Scientist: The target is a helix-turn-helix transcriptional regulator from Ligilactobacillus saerimneri: MNTWDDLLKNQTALTKEEVYIIDSLSSLVVQRIKRGITQAELAKQMGMSQSQLARLENLDYFPEITMLYKYTAGLAAQIENNKKI

The starting nanobody, numbered sequentially along its chain, is: QVQLVESGGGLVQAGGSLTLSCVASGRTFRKYSMGWFRQAPGKEREFVAAIGAYSGRTNYADSVKGRFTISRDDAKNTVYLQMNSLKPEETAVYYCAATRLTLYVSDPELYGYWGQGTQVTVSS

The two are predicted to dock like this:
Amino acid sequence: MNTWDDLLKNQTALTKEEVYIIDSLSSLVVQRIKRGITQAELAKQMGMSQSQLARLENLDYFPEITMLYKYTAGLAAQIENNKKI
Amino acid sequence: QVQLVESGGGLVQAGGSLTLSCVASGRTFRKYSMGWFRQAPGKEREFVAAIGAYSGRTNYADSVKGRFTISRDDAKNTVYLQMNSLKPEETAVYYCAATRLTLYVSDPELYGYWGQGTQVTVSS
């Protein structure tokens, strides 16, 4: 597990790929918030607990790029689910 | 959770300078992007400047570019706003704010933590 504290302890500047991942996650979280989708709703679509999603959004660990895809898919699924009413 | 306390406000003549400080309580200060906002009487709260958590990227409102400088000292859990060449229309309560997000830092709706504000008065 790579934590943010581990990265910062090494005093290495973030790579372009790491910046892309963080910025992409921030953009996705903004989408969730602006659409009024709760952490509980999105976590259910992602197959994880609300507390697991909260840790991801707090950057308690450095997410793999596959997590961005899972987040994106979860948002799309919840948006579509919200239209079925 | 983080608590924010601003200081350094006061009365200054037009053309003068002030430095605002915002001290954060908490072990995870370096994980927050920090922003300064201001609210003049009868107006909406507006973005002034922000500094990103990890990259230290800075953003400024167009009206303050070249005159204001935001910086941070993660060892002291403090963010600073150096304000130079102050104008009377910059009289406002200045607020420090924090968010875990790294983008859209000019949007006050996306900040989860706010200080109580410090008054800046620029006399003509």
């Amino acid at each position: 597990m790579n934590t943010w504290d581990d990265l910062l302890k090494n005093q290495t500047a973030l790579t372009k790929e790491e910046v892309y991942i963080i910025d992409s996650l921030s953009s996705l979280v903004v989408q969730r918030i602006k659409r009024g989708i709760t952490q509980a709703e999105l976590a259910k679509q992602m197959g994880m607990s609300q507390s697991q999603l909260a840790r991801l959004e707090n950057l308690d660990y450095f997410p793999e790029i596959t997590m961005l895809y899972k987040y994106t898919a979860g948002l799309a699924a919840q948006i579509e689910n919200n239209k079925k009413i | 959770q983080v608590q924010l306390v601003e200081s350094g406000g006061g009365l200054v003549q037009a053309g003068g300078s002030l430095t605002l400080s915002c001290v954060a309580s908490g072990r995870t200060f370096r994980k927050y992007s920090m922003g300064w906002f201001r609210q003049a009487p009868g107006k909406e709260r507006e973005f002034v400047a922000a500094i990103g958590a990890y990259s230290g990227r800075t953003n400024y409102a167009d009206s303050v570019k070249g005159r204001f400088t935001i910086s941070r000292d993660d060892a002291k859990n403090t963010v600073y706003l150096q304000m130079n060449s102050l104008k009377p229309e910059e009289t406002a309560v200045y607020y420090c704010a924090a968010t875990r997000l790294t983008l859209y830092v000019s949007d006050p709706e996306l900040y989860g933590y706010w200080g109580q504000g410090t008054q800046v008065t620029v006399s003509s």

Colleague: Every structure and outcome here is computed, with nothing measured in a lab.

Scientist: Assume the binder has valine in place of Tyr54, in CDR2. Is binding predicted to drop?

Colleague: No, it's predicted to stay about level. The starting design has no reliable pose. Valine settles against the target's Trp4 and Leu14, but that brings no clear advantage, so tyrosine stays.

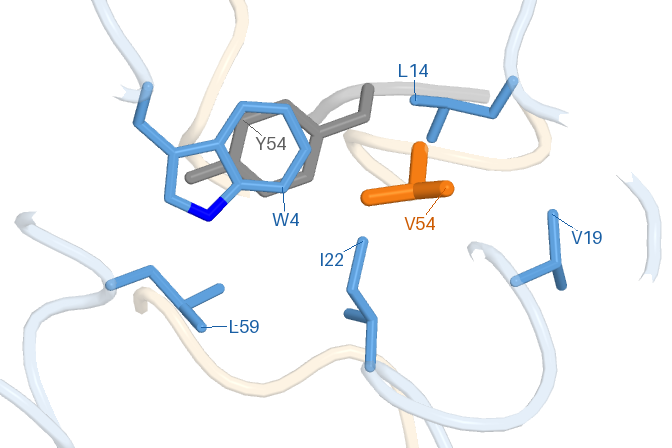
Valine in place of Tyr54, with the old side chain gray, the new one orange, and target residues including Trp4 and Leu14 blue. In every panel, a dashed line is a polar contact in that particular model; the description keeps to bonds found in a majority of the models.

Scientist: Would isoleucine in place of Arg100, in CDR3, be expected to raise or lower binding?

Colleague: Raise it greatly, most likely. A definite pose emerges, with Ile100 against the target's Asn58 and Leu59. A compact hydrocarbon probably suits that leucine better than a long, charged arginine does. This candidate becomes the parent sequence.

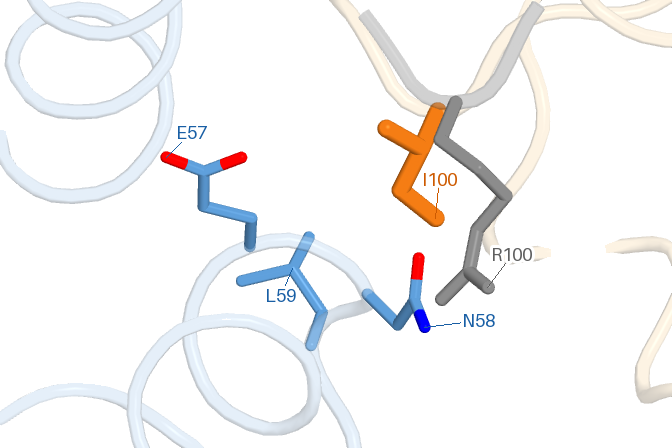
Isoleucine in place of Arg100, beside target Glu57, Asn58 and Leu59.

Scientist: Consider serine in place of Ala53, in CDR2. Does it raise, lower or preserve binding?

Colleague: It lowers predicted binding. Neither residue holds a lasting target contact, so any effect is presumably indirect. The binder's Arg27 loses its salt bridge to target Asp60, and its Thr28 leaves target Leu8.

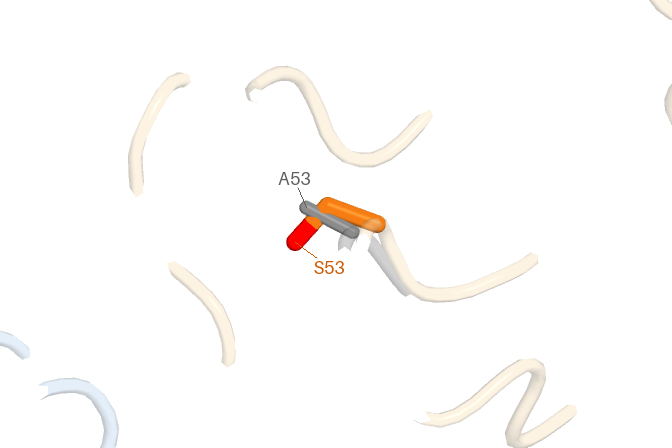
Serine in place of Ala53, with no target residue near enough to draw.

Scientist: How would binding shift with leucine in place of Arg30, in CDR1, and valine in place of Leu101, in CDR3?

Colleague: It would likely weaken sharply. Leucine still meets target Leu8 but cannot make arginine's hydrogen bond to its backbone. The shorter valine keeps target Val29 and Val30 but misses Ser26. Either loss could matter.

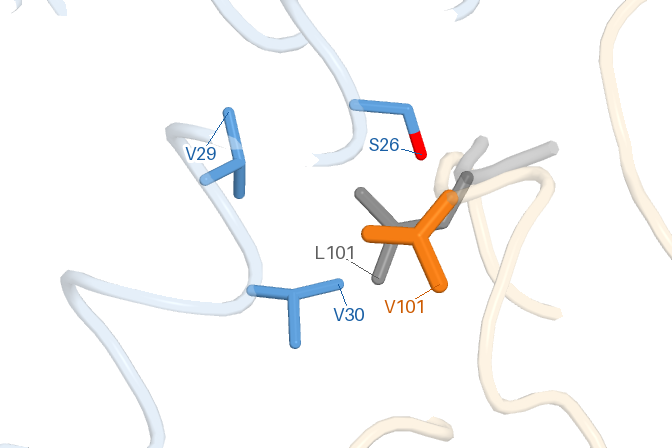
Valine in place of Leu101, near target Ser26, Val29 and Val30.

Scientist: Assume tyrosine in place of Lys31, in CDR1, and isoleucine in place of Tyr54. Is binding predicted to drop?

Colleague: Yes, steeply, with no reliable pose predicted. Lys31 offers a salt bridge to target Asp60 and a hydrogen bond to Asn58's backbone, while Tyr54 covers target Trp4, Leu14 and Ile22. Losing the charge, the ring at 54 or both may be responsible.

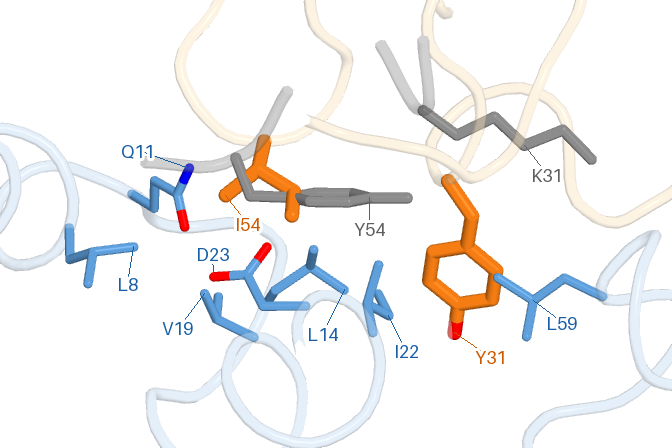
Tyrosine in place of Lys31 and isoleucine in place of Tyr54, near target Leu8, Leu14 and Ile22.

Scientist: Would valine in place of Leu101 and alanine in place of Leu103, both in CDR3, raise or lower predicted binding?

Colleague: Lower it considerably, most likely. Valine holds only target Val30, and alanine gives up leucine's packing on Asp23 and Ser27, merely grazing Ser26 and Val30. Despite new hydrogen bonds elsewhere, smaller side chains seem to leave this helix poorly covered.

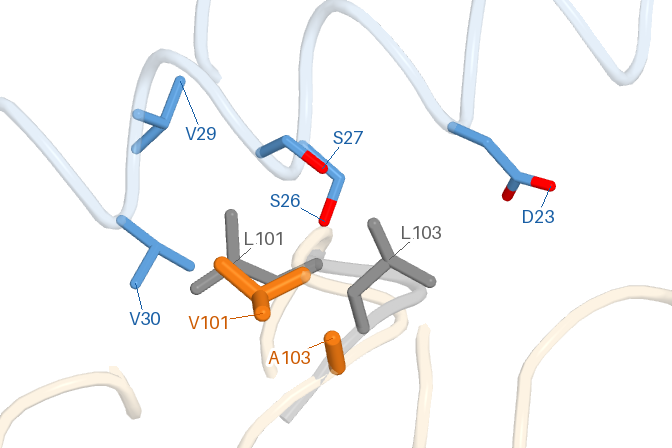
Valine in place of Leu101 and alanine in place of Leu103, along target Asp23, Ser26, Ser27, Val29 and Val30.

Scientist: Consider methionine in place of Tyr54 and serine in place of Thr102, in CDR3. What happens to binding?

Colleague: It falls sharply in the prediction, and the pose becomes uncertain. Thr102 hydrogen-bonds to target Asp23 and Ser26. Serine keeps the hydroxyl but lacks the methyl that may orient it, and methionine swaps a rigid ring for a flexible chain. Their effects can't be separated.

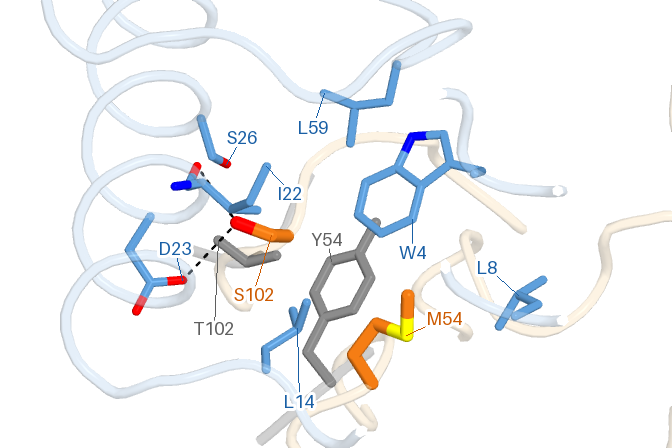
Methionine in place of Tyr54 and serine in place of Thr102, near target Trp4, Leu14, Asp23 and Ser26.

Scientist: How would binding shift with asparagine in place of Leu101 and serine in place of Thr102?

Colleague: It would likely weaken greatly, and the pose moves. Polar asparagine only skims target Ser26, Val29 and Val30, plausibly a poor match for the valines. Serine keeps the bond to target Asp23, but only its backbone bonds to Ser26.

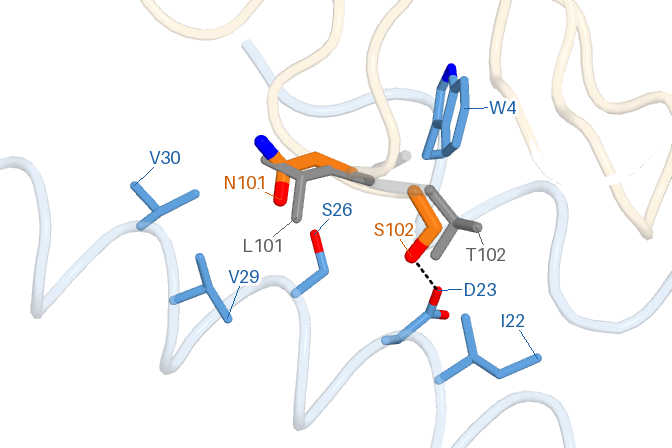
Asparagine in place of Leu101 and serine in place of Thr102, near target Asp23, Ser26 and Val30, with the old binder overlaid on the new pose.

Scientist: Assume phenylalanine in place of Ile100 and leucine in place of Tyr104, in CDR3. Is binding predicted to drop?

Colleague: Yes, it's predicted to drop a long way. Phenylalanine keeps target Asn58 but loses Leu59, and leucine fails to retain tyrosine's contact with target Val30. The binder's Arg27 and Thr28 also lose their contacts, so the disturbance reaches CDR1.

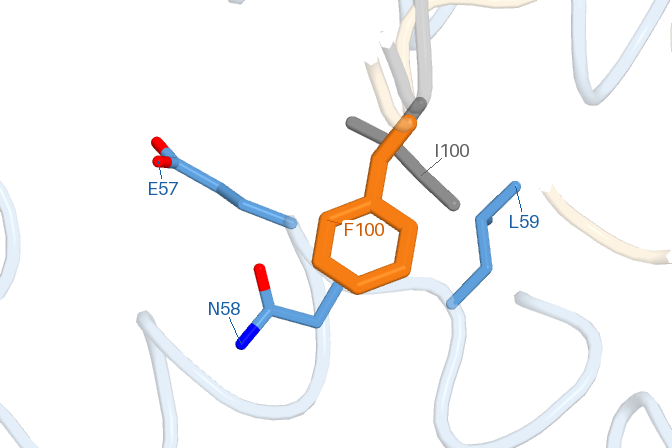
Phenylalanine in place of Ile100, beside target Glu57, Asn58 and Leu59.

Scientist: Would isoleucine in place of Leu103 and proline in place of Tyr104 be expected to raise or lower binding?

Colleague: Raise it, most likely. Ile103 adds target Ser26 to Asp23 and Ser27, and the binder's Thr102 gains packing and a hydrogen bond with target Ile22. Pro104 gives up target Val30 but may stiffen the loop. Although salt bridges to target Asp23 and Asp60 disappear, the pair improves on the parent sequence and is carried forward.

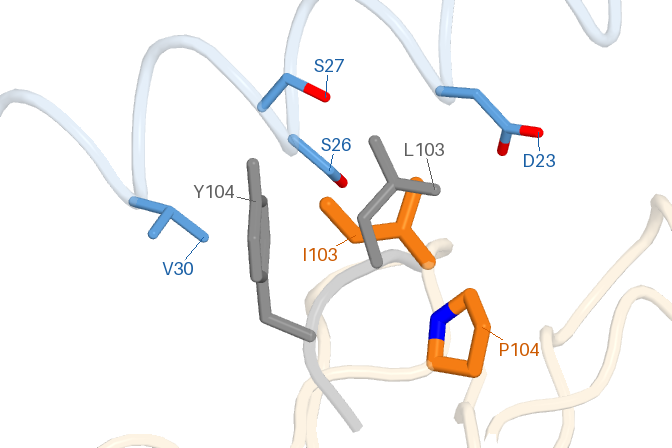
Isoleucine in place of Leu103 and proline in place of Tyr104, near target Asp23, Ser26, Ser27 and Val30.

Scientist: Consider tryptophan in place of Lys31 and tyrosine in place of Thr102. Do they raise, lower or preserve binding?

Colleague: They lower predicted binding drastically, leaving no dependable pose. Lys31 reaches target Leu8 and Asn58, while Thr102 bonds closely with target Ile22, Asp23 and Ser26. Large rings may not fit at one or both sites.

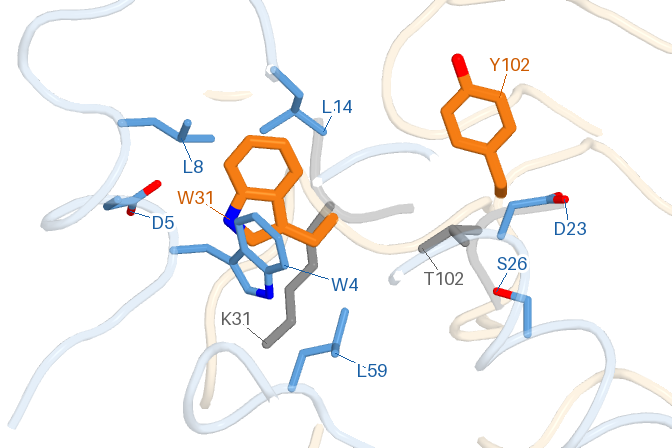
Tryptophan in place of Lys31 and tyrosine in place of Thr102, near target Leu8, Asp23 and Ser26.

Scientist: How would binding shift with valine in place of Ser55, in CDR2, and tyrosine in place of Thr102?

Colleague: It would likely weaken severely, again without a settled pose. Ser55 only brushes target Val19 and Asp23, so disrupting Thr102's hydrogen bonds is the tempting explanation, but valine could also contribute.

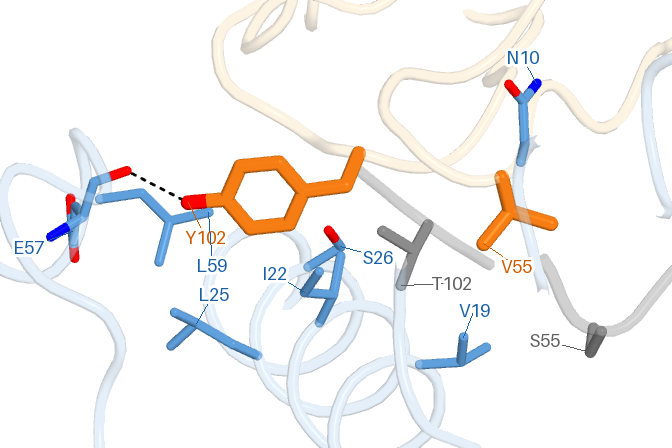
Valine in place of Ser55 and tyrosine in place of Thr102, near target Val19, Ile22 and Ser26.

Scientist: Assume just isoleucine in place of Ser55. Is binding predicted to drop?

Colleague: Yes, heavily, and this mutation alone unsettles the predicted pose. Serine's light contact may conceal a tight space, where a branched hydrocarbon would crowd target Val19 and charged Asp23.

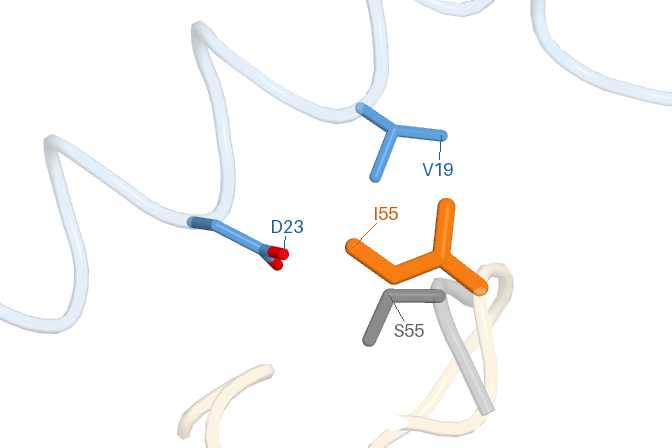
Isoleucine in place of Ser55, overlaid on the earlier pose beside target Val19 and Asp23.

Scientist: Would leucine in place of Ile100 be expected to raise or lower binding?

Colleague: Neither; it would likely change little. Isoleucine rests on target Asn58, whereas leucine lightly touches Ser26, Asn58 and Leu59. Similar size and greasiness seem sufficient, and isoleucine stays.

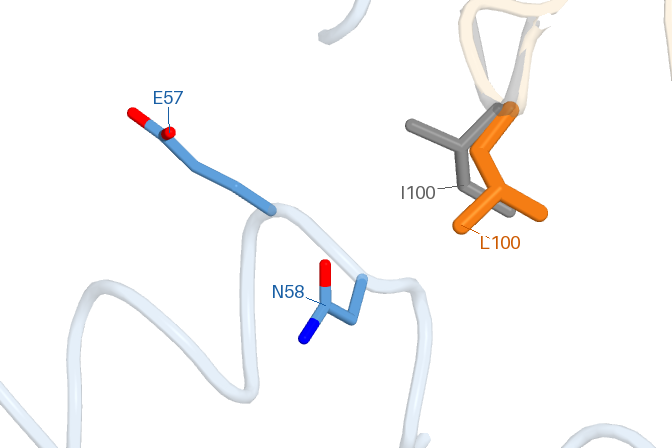
Leucine in place of Ile100, beside target Glu57 and Asn58.

Scientist: Consider arginine in place of Thr28, in CDR1. What does it do to binding?

Colleague: It roughly preserves predicted binding. Neither side chain engages the target consistently here, so the added charge finds no lasting partner. Threonine stays.

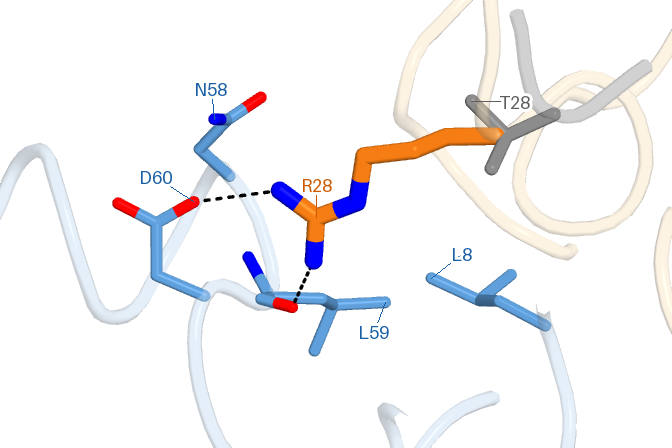
Arginine in place of Thr28, near target Leu8, Leu59 and Asp60.

Scientist: How would binding shift with glutamate in place of Asp107 and histidine in place of Leu110, both in CDR3?

Colleague: It would probably not shift much. Glutamate loses aspartate's faint contact with target Lys34, while histidine covers target Val30 and Ile33 as leucine does. The parent sequence stands.

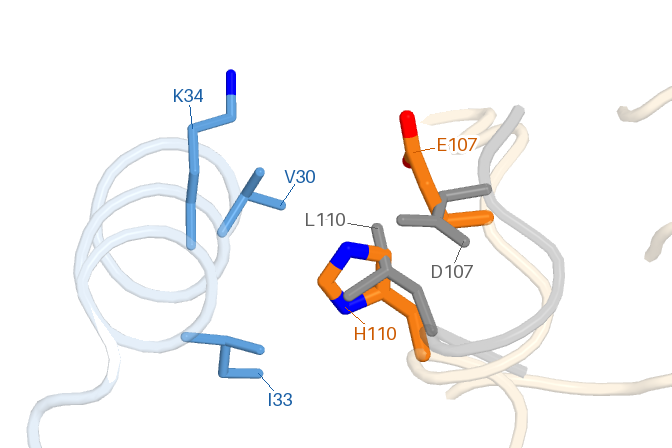
Glutamate in place of Asp107 and histidine in place of Leu110, near target Val30, Ile33 and Lys34.

Scientist: Assume serine in place of Ala53 and phenylalanine in place of Tyr54. Is binding predicted to drop?

Colleague: No, it's predicted to rise, and both are kept. Phe54 loses target Val19 but retains Trp4, Leu14 and Ile22, and the binder's Arg30 gains target Gln11. Ser53 still makes no lasting contact. Shedding tyrosine's hydroxyl may suit this oily patch, though phenylalanine isn't tested alone.

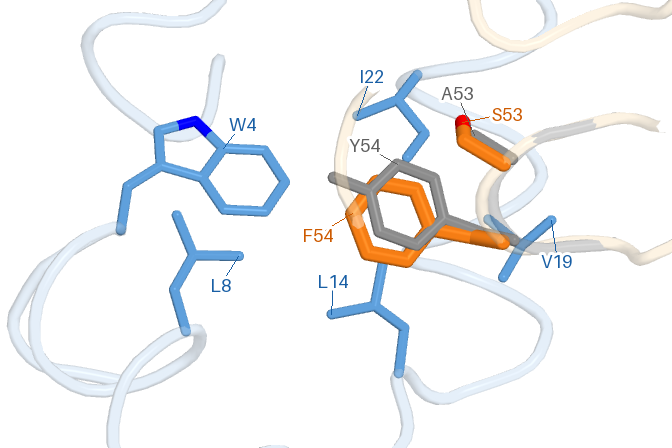
Serine in place of Ala53 and phenylalanine in place of Tyr54, near target Trp4, Leu14 and Ile22.

Scientist: On this parent sequence, would phenylalanine in place of Ile100 raise or lower predicted binding?

Colleague: Lower it, most likely. The ring trades target Leu59 for Glu57 while keeping Asn58, and CDR1 loses contacts with target Leu8, Gln11 and Thr12. Its bulk may push the binder out of position.

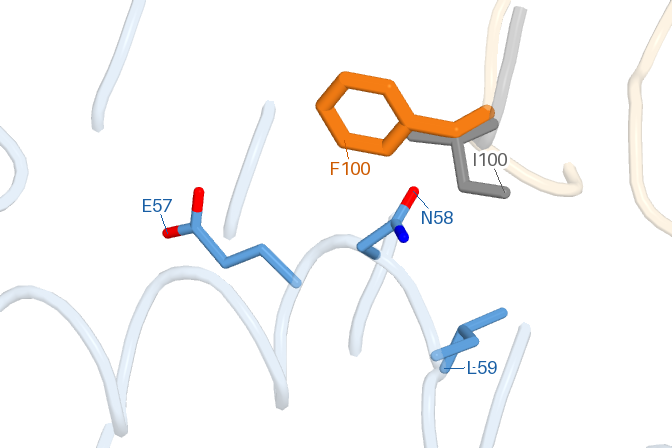
Phenylalanine in place of Ile100, beside target Glu57, Asn58 and Leu59.

Scientist: Consider glycine in place of Ser55 and methionine in place of Leu110. Do they raise, lower or preserve binding?

Colleague: They lower predicted binding. Methionine adds target Lys34 to Val30 and Ile33, but glycine loses the light touch on target Asp23, and CDR1 contacts with target Leu8 and Thr12 go. Glycine might loosen CDR2, though the contacts don't settle the cause.

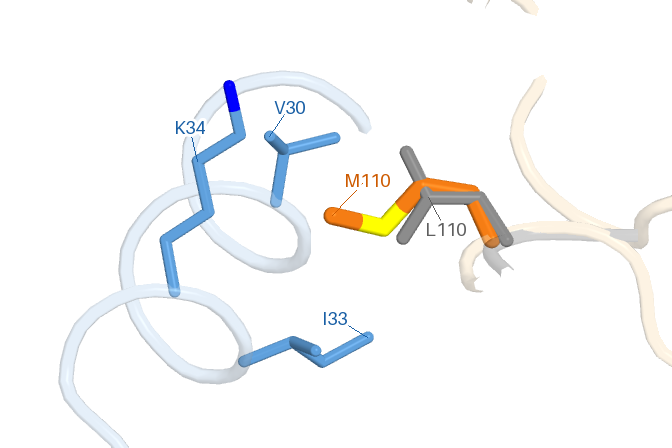
Methionine in place of Leu110, near target Val30, Ile33 and Lys34.

Scientist: Which design comes out best overall?

Colleague: The one carrying Ser53, Phe54, Ile100, Ile103 and Pro104, with a confidently modelled interface and far better predicted binding than the start: QVQLVESGGGLVQAGGSLTLSCVASGRTFRKYSMGWFRQAPGKEREFVAAIGSFSGRTNYADSVKGRFTISRDDAKNTVYLQMNSLKPEETAVYYCAATILTIPVSDPELYGYWGQGTQVTVSS

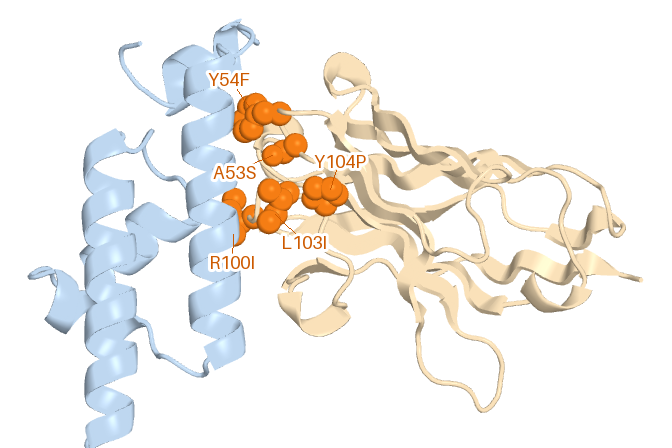
The final complex, with the target pale blue, the binder pale orange and side chains differing from the start as orange spheres.

Scientist: What does this target want from a binder?

Colleague: The predictions favor CDR3 lying along the target helix from Ile22 to Lys34. The binder's Thr102 supplies hydrogen bonds, flanked by hydrophobic Leu101 and Ile103 and followed by Pro104. Its Asp107 and Leu110 meet target Lys34, Val30 and Ile33, and seem more tolerant of change.

They also favor a medium aliphatic side chain at binder position 100 against target Asn58 and Leu59, an aromatic ring at 54 over target Trp4, Leu14 and Ile22, and long hydrogen-bond donors at 30 and 31 reaching the target's backbone.

They disfavor arginine or phenylalanine at binder position 100 and isoleucine in place of Ser55. Shrinking Leu101 or replacing Lys31 or Thr102 also looks risky, though that evidence comes only from paired mutations.